Scientist: The target is a phosphatidylglycerol/phosphatidylinositol transfer protein from Venturia, possibly just one domain: MRFSSALLFTAITSAIALPTEVEEREVNKVHPLTYKSCGSTSDVLHVDSITLDHNPPIHGSNTIKVSGNLREAVTEGTKIAIRVKAGFLTVYHKELDLCDLAKSKMGMSCPIPAGQLDIKKEFEIPKRIPHANVKVALSGKLPNGKRLTCYNMDVGV

The starting design is an 89-residue minibinder: GFENITEEEKERLYKLLEEMKDKKEREAYEIIFRALLGDEEAVEEAVEIAAEFQKEENLSKDMREMIAAFLIYLGEDEEGRKLLEEKFN

The two are predicted to dock like this:
């Protein structure tokens, strides 16, 4: 009986002392991908899933897969806006021609037909980049004025 | 790319600087912050500091994120990429 009580008290005290190290490791943690639509059901692109072979991504080679559906074809003149933040700092903010990107990065020519869309893309994260939380805002607009998509993504690297 | 930093982001960077207690980290932060604001004379020293801090295991989250932002900015430019390759073997 006396041994049991002393051992329980010591174990409880030791468990309380450990939180300090957990807090220090928390400053170095990155988190897995989360994403949320900022658009509506009338958007031309509906994303069903975004997945990573390493989640969170690793320093080195990674693969992203996007599955979704296009209500209508993606045509020349479609624009996509990308804003990237590392922490709270904006590191990239550009409007790009989607069809040029699709051709140069994915070997896809416009028009991209309506229906099921499945994209697989490899990307590299250089080892020199410190671990950081990254936010990506992605939106797009077709030349006819319809919104292509709107997504906010949050991921550690 | 350094002009992408908004006035709101600059204000937040100044506030973080005021809160830093570690002299070494504060001095490093100031140099990288100057480079992010477009001071070309600070850029090479900022890269050297970023390379040295890559070896540090206990960097604050804010410092890591600022270094990450700086390296991403610098890598957008061909001259910046050359400097990174030279300093970050």
């Amino acid at each position: 009986m006396r041994f049991s009580s002393a051992l329980l008290f010591t174990a409880i005290t030791s468990a309380i002392a450990l939180p300090t190290e957990v807090e220090e490791r928390e400053v170095n943690k990155v988190h897995p991908l989360t994403y949320k639509s900022c658009g509506s059901t009338s958007d031309v692109l509906h994303v069903d899933s975004i997945t990573l072979d390493h989640n969170p991504p690793i320093h080195g080679s990674n693969t992203i897969k996007v599955s979704g559906n296009l209500r209508e074809a993606v045509t020349e003149g479609t624009k996509i806006a990308i804003r990237v933040k590392a922490g709270f700092l904006t590191v990239y903010h550009k409007e790009l021609d989607l069809c040029d990107l699709a051709k140069s990065k994915m070997g896809m020519s416009c028009p991209i037909p309506a229906g099921q869309l499945d994209i697989k893309k490899e990307f590299e994260i250089p080892k020199r980049i410190p671990h950081a939380n990254v936010k990506v805002a992605l939106s797009g607009k077709l030349p006819n004025g319809k919104r292509l998509t709107c997504y906010n993504m949050d991921v550690g690297v | 790319g350094f002009e992408n930093i908004t006035e709101e982001e600059k204000e937040r960077l100044y506030k973080l600087l005021e809160e830093m207690k570690d002299k070494k980290e504060r001095e490093a932060y100031e140099i990288i912050f100057r480079a992010l604001l477009g001071d070309e004379e600070a850029v090479e020293e900022a890269v050297e500091i970023a390379a040295e801090f890559q070896k540090e295991e206990n960097l604050s989250k804010d410092m890591r994120e600022m270094i990450a932002a700086f390296l991403i900015y610098l890598g957008e430019d061909e001259e910046g990429r050359k400097l990174l390759e030279e300093k970050f073997n």

Where does it sit?

Colleague: On strands and loops around target F88 to V91 and R128 to N133. The structures are predictions, and every change in binding is computed from them rather than measured. Each variant is compared with the baseline, the best design so far.

Scientist: What does R12F+Y73F+L84D do? Binder R12 rests on target F88, Y73 on target T90 and V91, and L84 on target R128.

Colleague: Predicted affinity is far lower, and no reliable pose emerges. Phenylalanine lacks the hydroxyl for Y73's bond to the target backbone, but any of the swaps could be responsible.

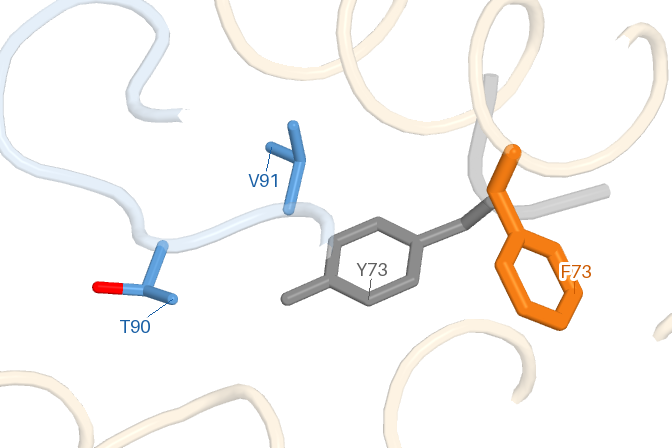
Y73F beside target T90 and V91, with the old side chain gray, the new one orange and target residues blue. In every panel, a dashed line is a polar contact in that particular model; the discussion ignores those that don't recur across predictions.

Scientist: And L59K+R64M+Y73F? Binder L59 has no lasting contact, R64 hydrogen-bonds to target V27, N28 and H131, and Y73 to target T90.

Colleague: It comes out behind in the prediction. K59 stays free, M64 meets target P130 and F73 keeps target V91. Packing apparently cannot replace the lost hydrogen bonds.

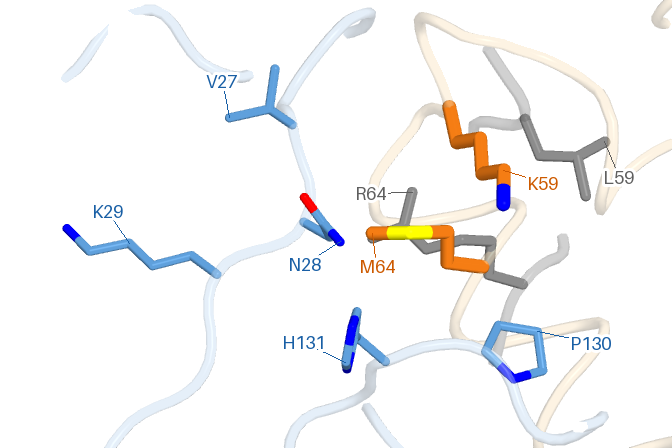
R64M and L59K with target V27, N28, P130 and H131.

Scientist: What about K61R+E65L+F88I? Binder K61 grazes target V27 and N133, E65 touches target G87 and A132 and bonds to N133's backbone, and the binder's own F88 meets target R128.

Colleague: Together they are predicted to be very harmful. The binder cannot be placed confidently, so contacts offer no explanation.

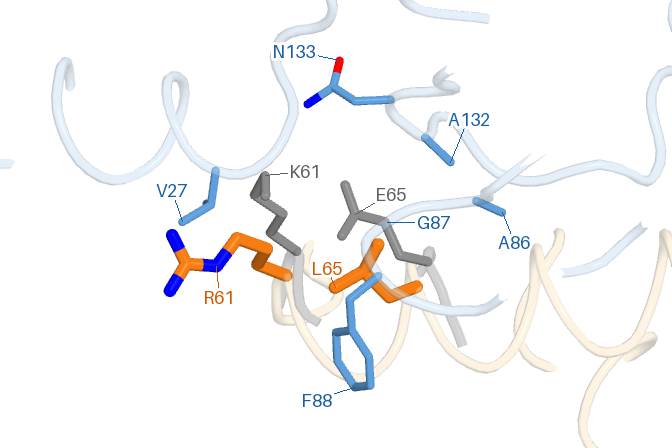
E65L and K61R overlaid on the earlier pose, near target G87, A132 and N133.

Scientist: Take R64Q+A69W+L84W. In binder helix 4, R64 supplies hydrogen bonds and A69 touches target L89; in helix 5, L84 meets target R128.

Colleague: This falls far behind in the prediction, without a dependable pose. Two bulky tryptophans may crowd the interface, though shortening R64 could also matter.

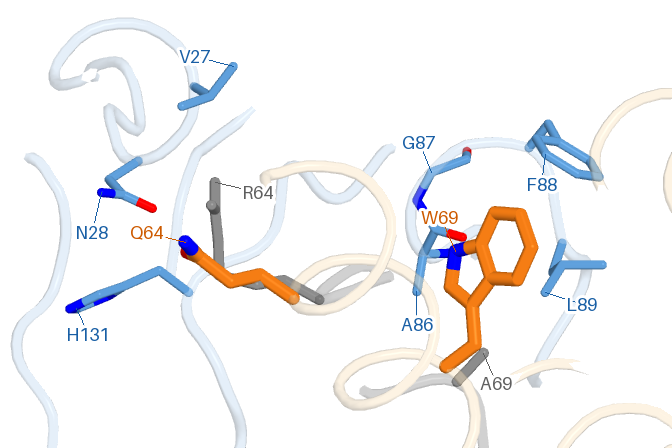
R64Q and A69W overlaid on the earlier pose, with target N28, L89 and H131.

Scientist: How does E9Q+L59F+F88L fare? E9, in binder helix 1, lies against target F88 and L89 and hydrogen-bonds to T90. Binder L59 is free, and binder F88 touches target R128.

Colleague: Much lower predicted affinity, and the placement is uncertain. E9's charge may be important, but it is not changed alone.

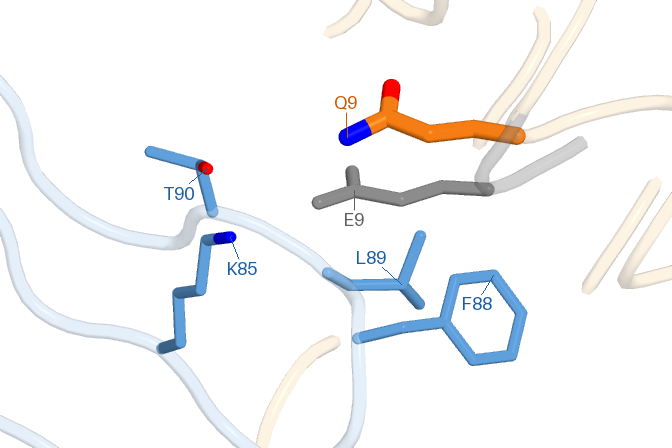
E9Q with target K85, F88, L89 and T90.

Scientist: And E9Q+R12M+R64W? Those binder residues reach target T90, F88 and H131, respectively.

Colleague: The set is predicted to be very harmful, leaving no trustworthy pose. Removing three charged side chains may disturb both stretches of the site at once.

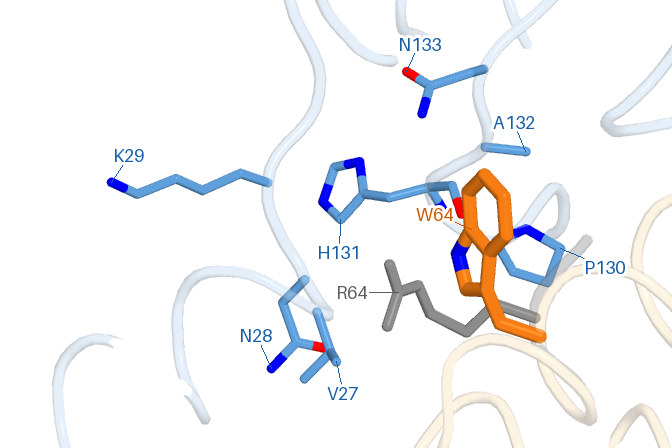
R64W overlaid on the earlier pose, near target N28, P130 and H131.

Scientist: What about F2L+N4D+Q54I? In the binder's first loop, F2 has no lasting contact and N4 brushes target T90 and V91. Q54, in helix 3, grazes target K127 and R128.

Colleague: Predicted affinity is higher, so this becomes the baseline. L2 skims target T90 and V91, D4 meets target T90 and H93 and bonds to H93's backbone, and I54 lies against target R128 and P130. Binder E3 and E9 gain salt bridges to target K94 and K85. A better anchored loop and added nonpolar packing may both contribute.

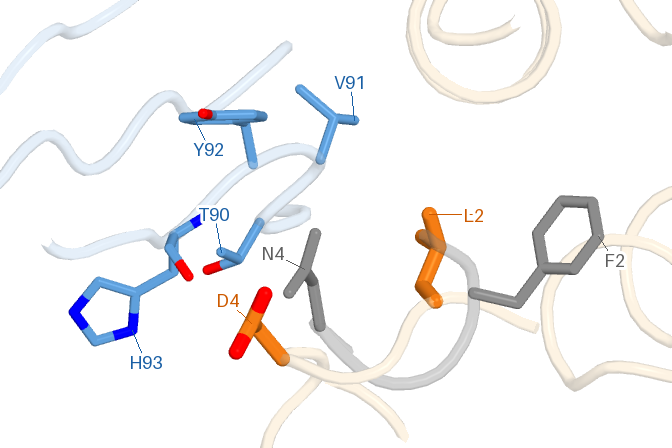
N4D and F2L along target T90 to H93, with the old binder overlaid on the new pose.

Scientist: Consider L16I+E56K+A68L. Binder L16 touches target F88, loop residue E56 is free, and A68 in helix 4 sits on target P130.

Colleague: It comes out behind in the prediction. I16 keeps its partner, K56 stays free and L68 meets target A86. The binder shifts, losing E3's salt bridge and D4's backbone bond, but the contacts single out no swap.

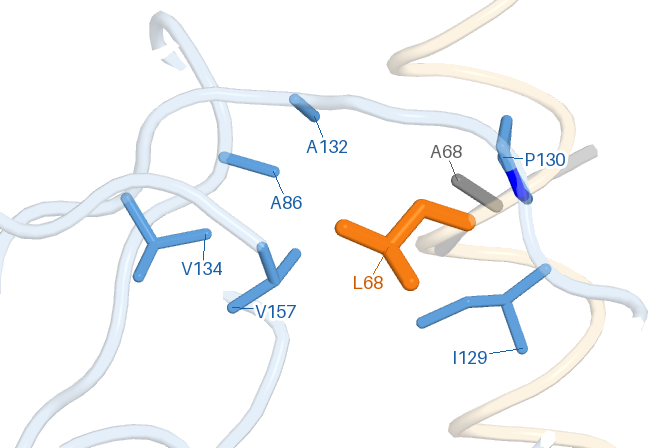
A68L among target A86, P130 and A132.

Scientist: And E3Y+L36I+A69V? Binder E3 pairs with target K94, while L36 in helix 2 grazes target L89 and A69 rests on it.

Colleague: Predicted affinity is lower. V69 reaches target L89 and V91, but Y3 and I36 hold no contact. Both salt bridges to the target's lysines disappear, which may outweigh the added packing.

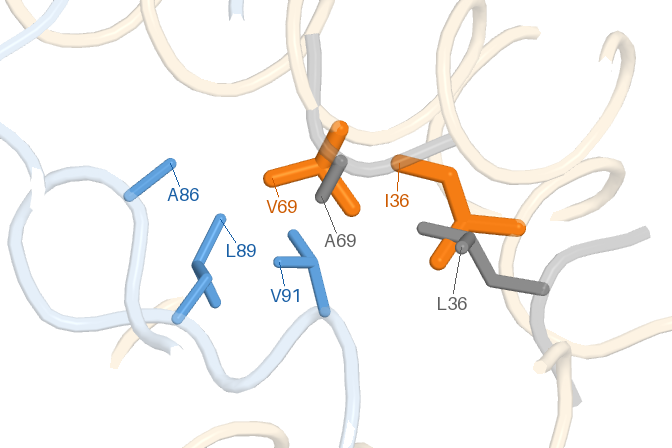
A69V and L36I near target A86, L89 and V91.

Scientist: What does L16S+I54D+R64L do? Binder L16 covers target F88, I54 covers target R128 and P130, and R64 touches P130 and bonds to target H131's backbone.

Colleague: It lands far behind in the prediction. In a shifted pose, S16 loses contact, D54 only brushes R128, and L64 keeps P130 without the hydrogen bond. Small polar residues probably cover these surfaces poorly, even with an acid near arginine.

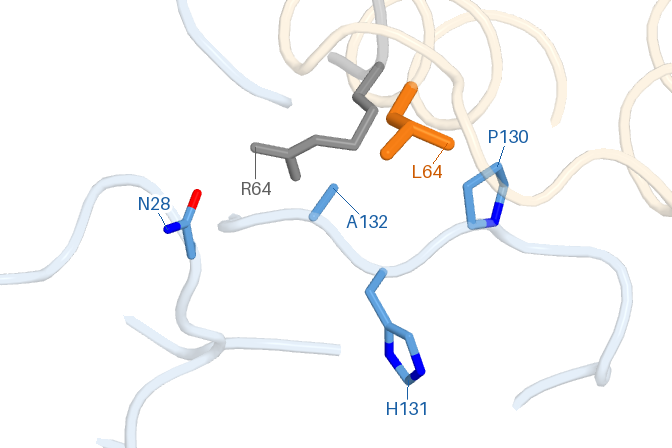
R64L with target N28, P130, H131 and A132.

Scientist: How about D4W+I5M+E9L? Binder D4 bonds to target H93, I5 touches target L89, and E9 engages target K85 and T90.

Colleague: Predicted affinity is far lower, with no convincing pose. The new side chains cannot reproduce the two acids' polar bonds, a plausible cause.

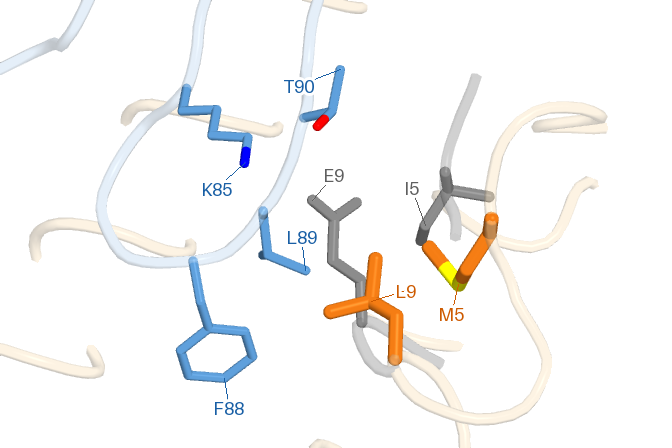
E9L and I5M beside target K85, F88, L89 and T90.

Scientist: And R12F+D77Q+L84D? Binder R12 meets target F88, loop residue D77 is free, and L84 meets target R128.

Colleague: These are predicted to be very harmful, and the placement is unreliable. The earlier variant containing R12F+L84D fares similarly, casting suspicion on that pair without separating them.

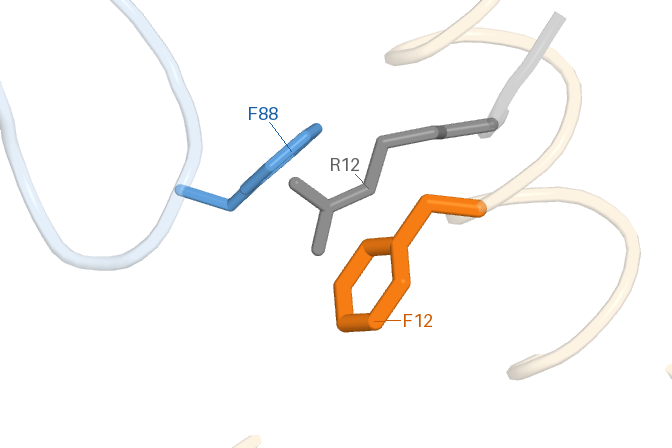
R12F beside target F88.

Scientist: Take L16I+F33M+A68L. Binder L16 touches target F88, F33 in helix 2 has no lasting contact, and A68 touches target P130.

Colleague: It comes out ahead in the prediction and becomes the baseline. I16 keeps target F88 and L68 spans target A86 and A132, although the shifted binder loses E3's salt bridge and D4's backbone bond. The earlier L16I+A68L variant differs only in carrying E56K instead of F33M. Neither position holds a target contact, so the difference is probably indirect, perhaps through helix packing or charge.

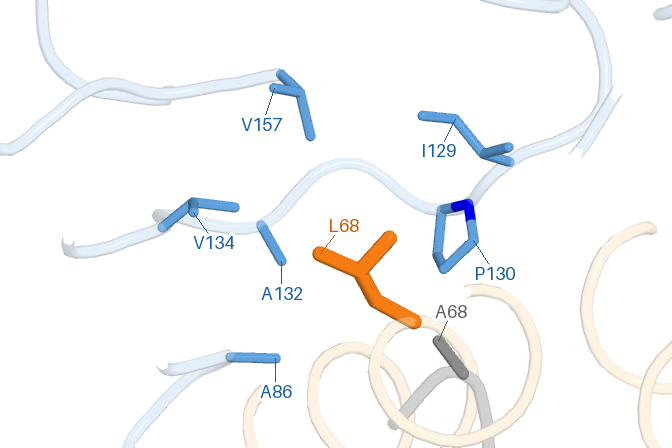
A68L with target A86, I129, P130 and A132.

Scientist: What about I72K+R81Y+F88L? In binder helix 4, I72 rests on target V91. R81 in helix 5 is free, and binder F88 touches target R128.

Colleague: Predicted affinity is much lower. K72 reaches target V91 and Y92, Y81 grazes R128 and L88 retains it, but the pose moves and binder L2, I5 and E9 lose packing. A charge beside nonpolar V91 may be unfavorable.

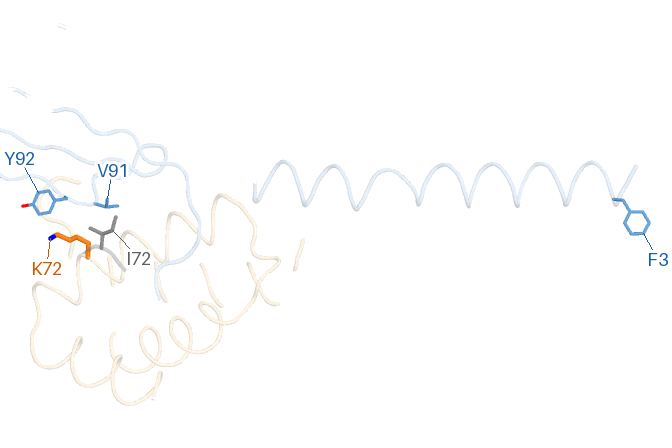
I72K near target F3, V91 and Y92.

Scientist: And R12K+M33L+L84F? Binder R12 lies on target F88, while neither M33 nor L84 has a steady partner in this baseline.

Colleague: The variant comes out behind in the prediction. K12 keeps target F88, L33 stays free and F84 skims target R128. The binder shifts, with L2 leaving target V91 and L13 leaving target L89, which may explain the decline.

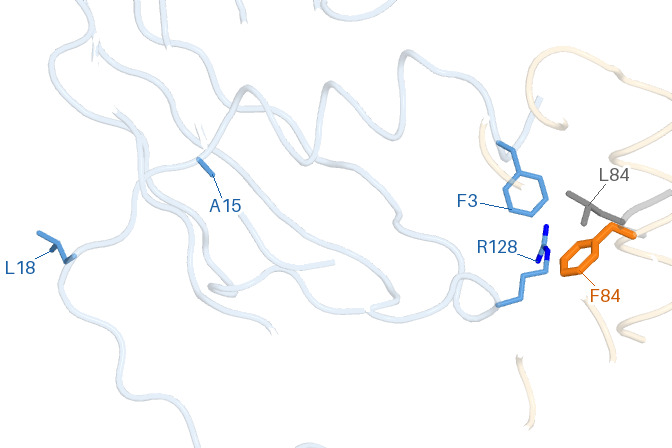
L84F with target F3, A15, L18 and R128.

Scientist: How does I54V+M66L+E85I fare? Binder I54 touches target R128; M66 and E85, in helices 4 and 5, lack steady contacts.

Colleague: It is predicted to be harmless, with about the same affinity, so the baseline stays. V54 meets target R128 and P130, L66 brushes target L89, and I85 stays free. Gains and losses near the binder's N-terminus seem to cancel as the pose shifts.

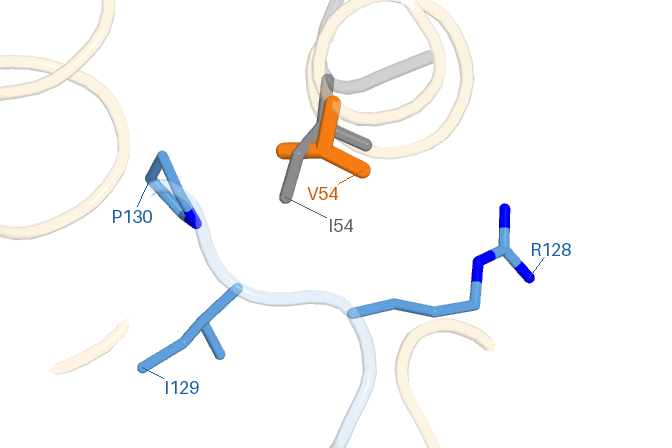
I54V beside target R128, I129 and P130.

Scientist: Which design is best overall?

Colleague: The one carrying F2L+N4D+Q54I and L16I+F33M+A68L. Its modelled interface is confident, and its predicted affinity is far higher than the starting design's: GLEDITEEEKERLYKILEEMKDKKEREAYEIIMRALLGDEEAVEEAVEIAAEFIKEENLSKDMREMILAFLIYLGEDEEGRKLLEEKFN

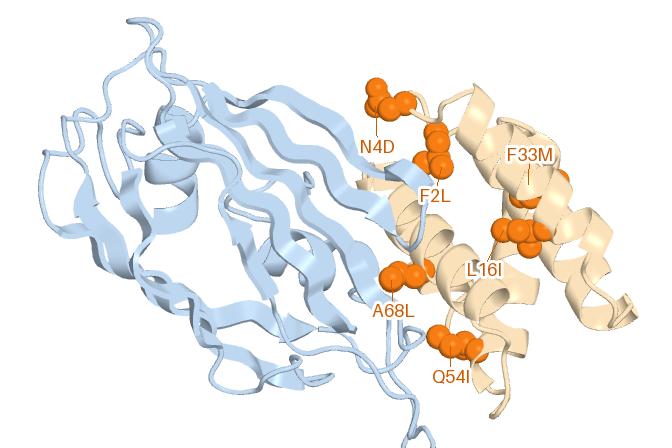
The final complex, with the target pale blue, the binder pale orange and side chains that differ from the start as orange spheres.

Scientist: So what does this target want from a binder?

Colleague: The predictions favor nonpolar cover over two patches. On one, binder L2, I5, L13, I16 and I72, joined by R12, cover target F88, L89 and V91. On the other, binder I54, I67, L71 and F88 cover target R128 to P130, with valine apparently tolerated at 54. Binder L68 links the two through target A86 and A132, and is favored in the company of I16 and M33.

They also favor two polar anchors: glutamate at binder 9, bonding to target T90, and arginine at binder 64, bonding to target H131's backbone. They lean against replacing those anchors, putting small polar residues at binder 16 or 54, or adding lysine at 72 or aspartate at 84. Every variant combines swaps, so each preference for a single position remains an inference.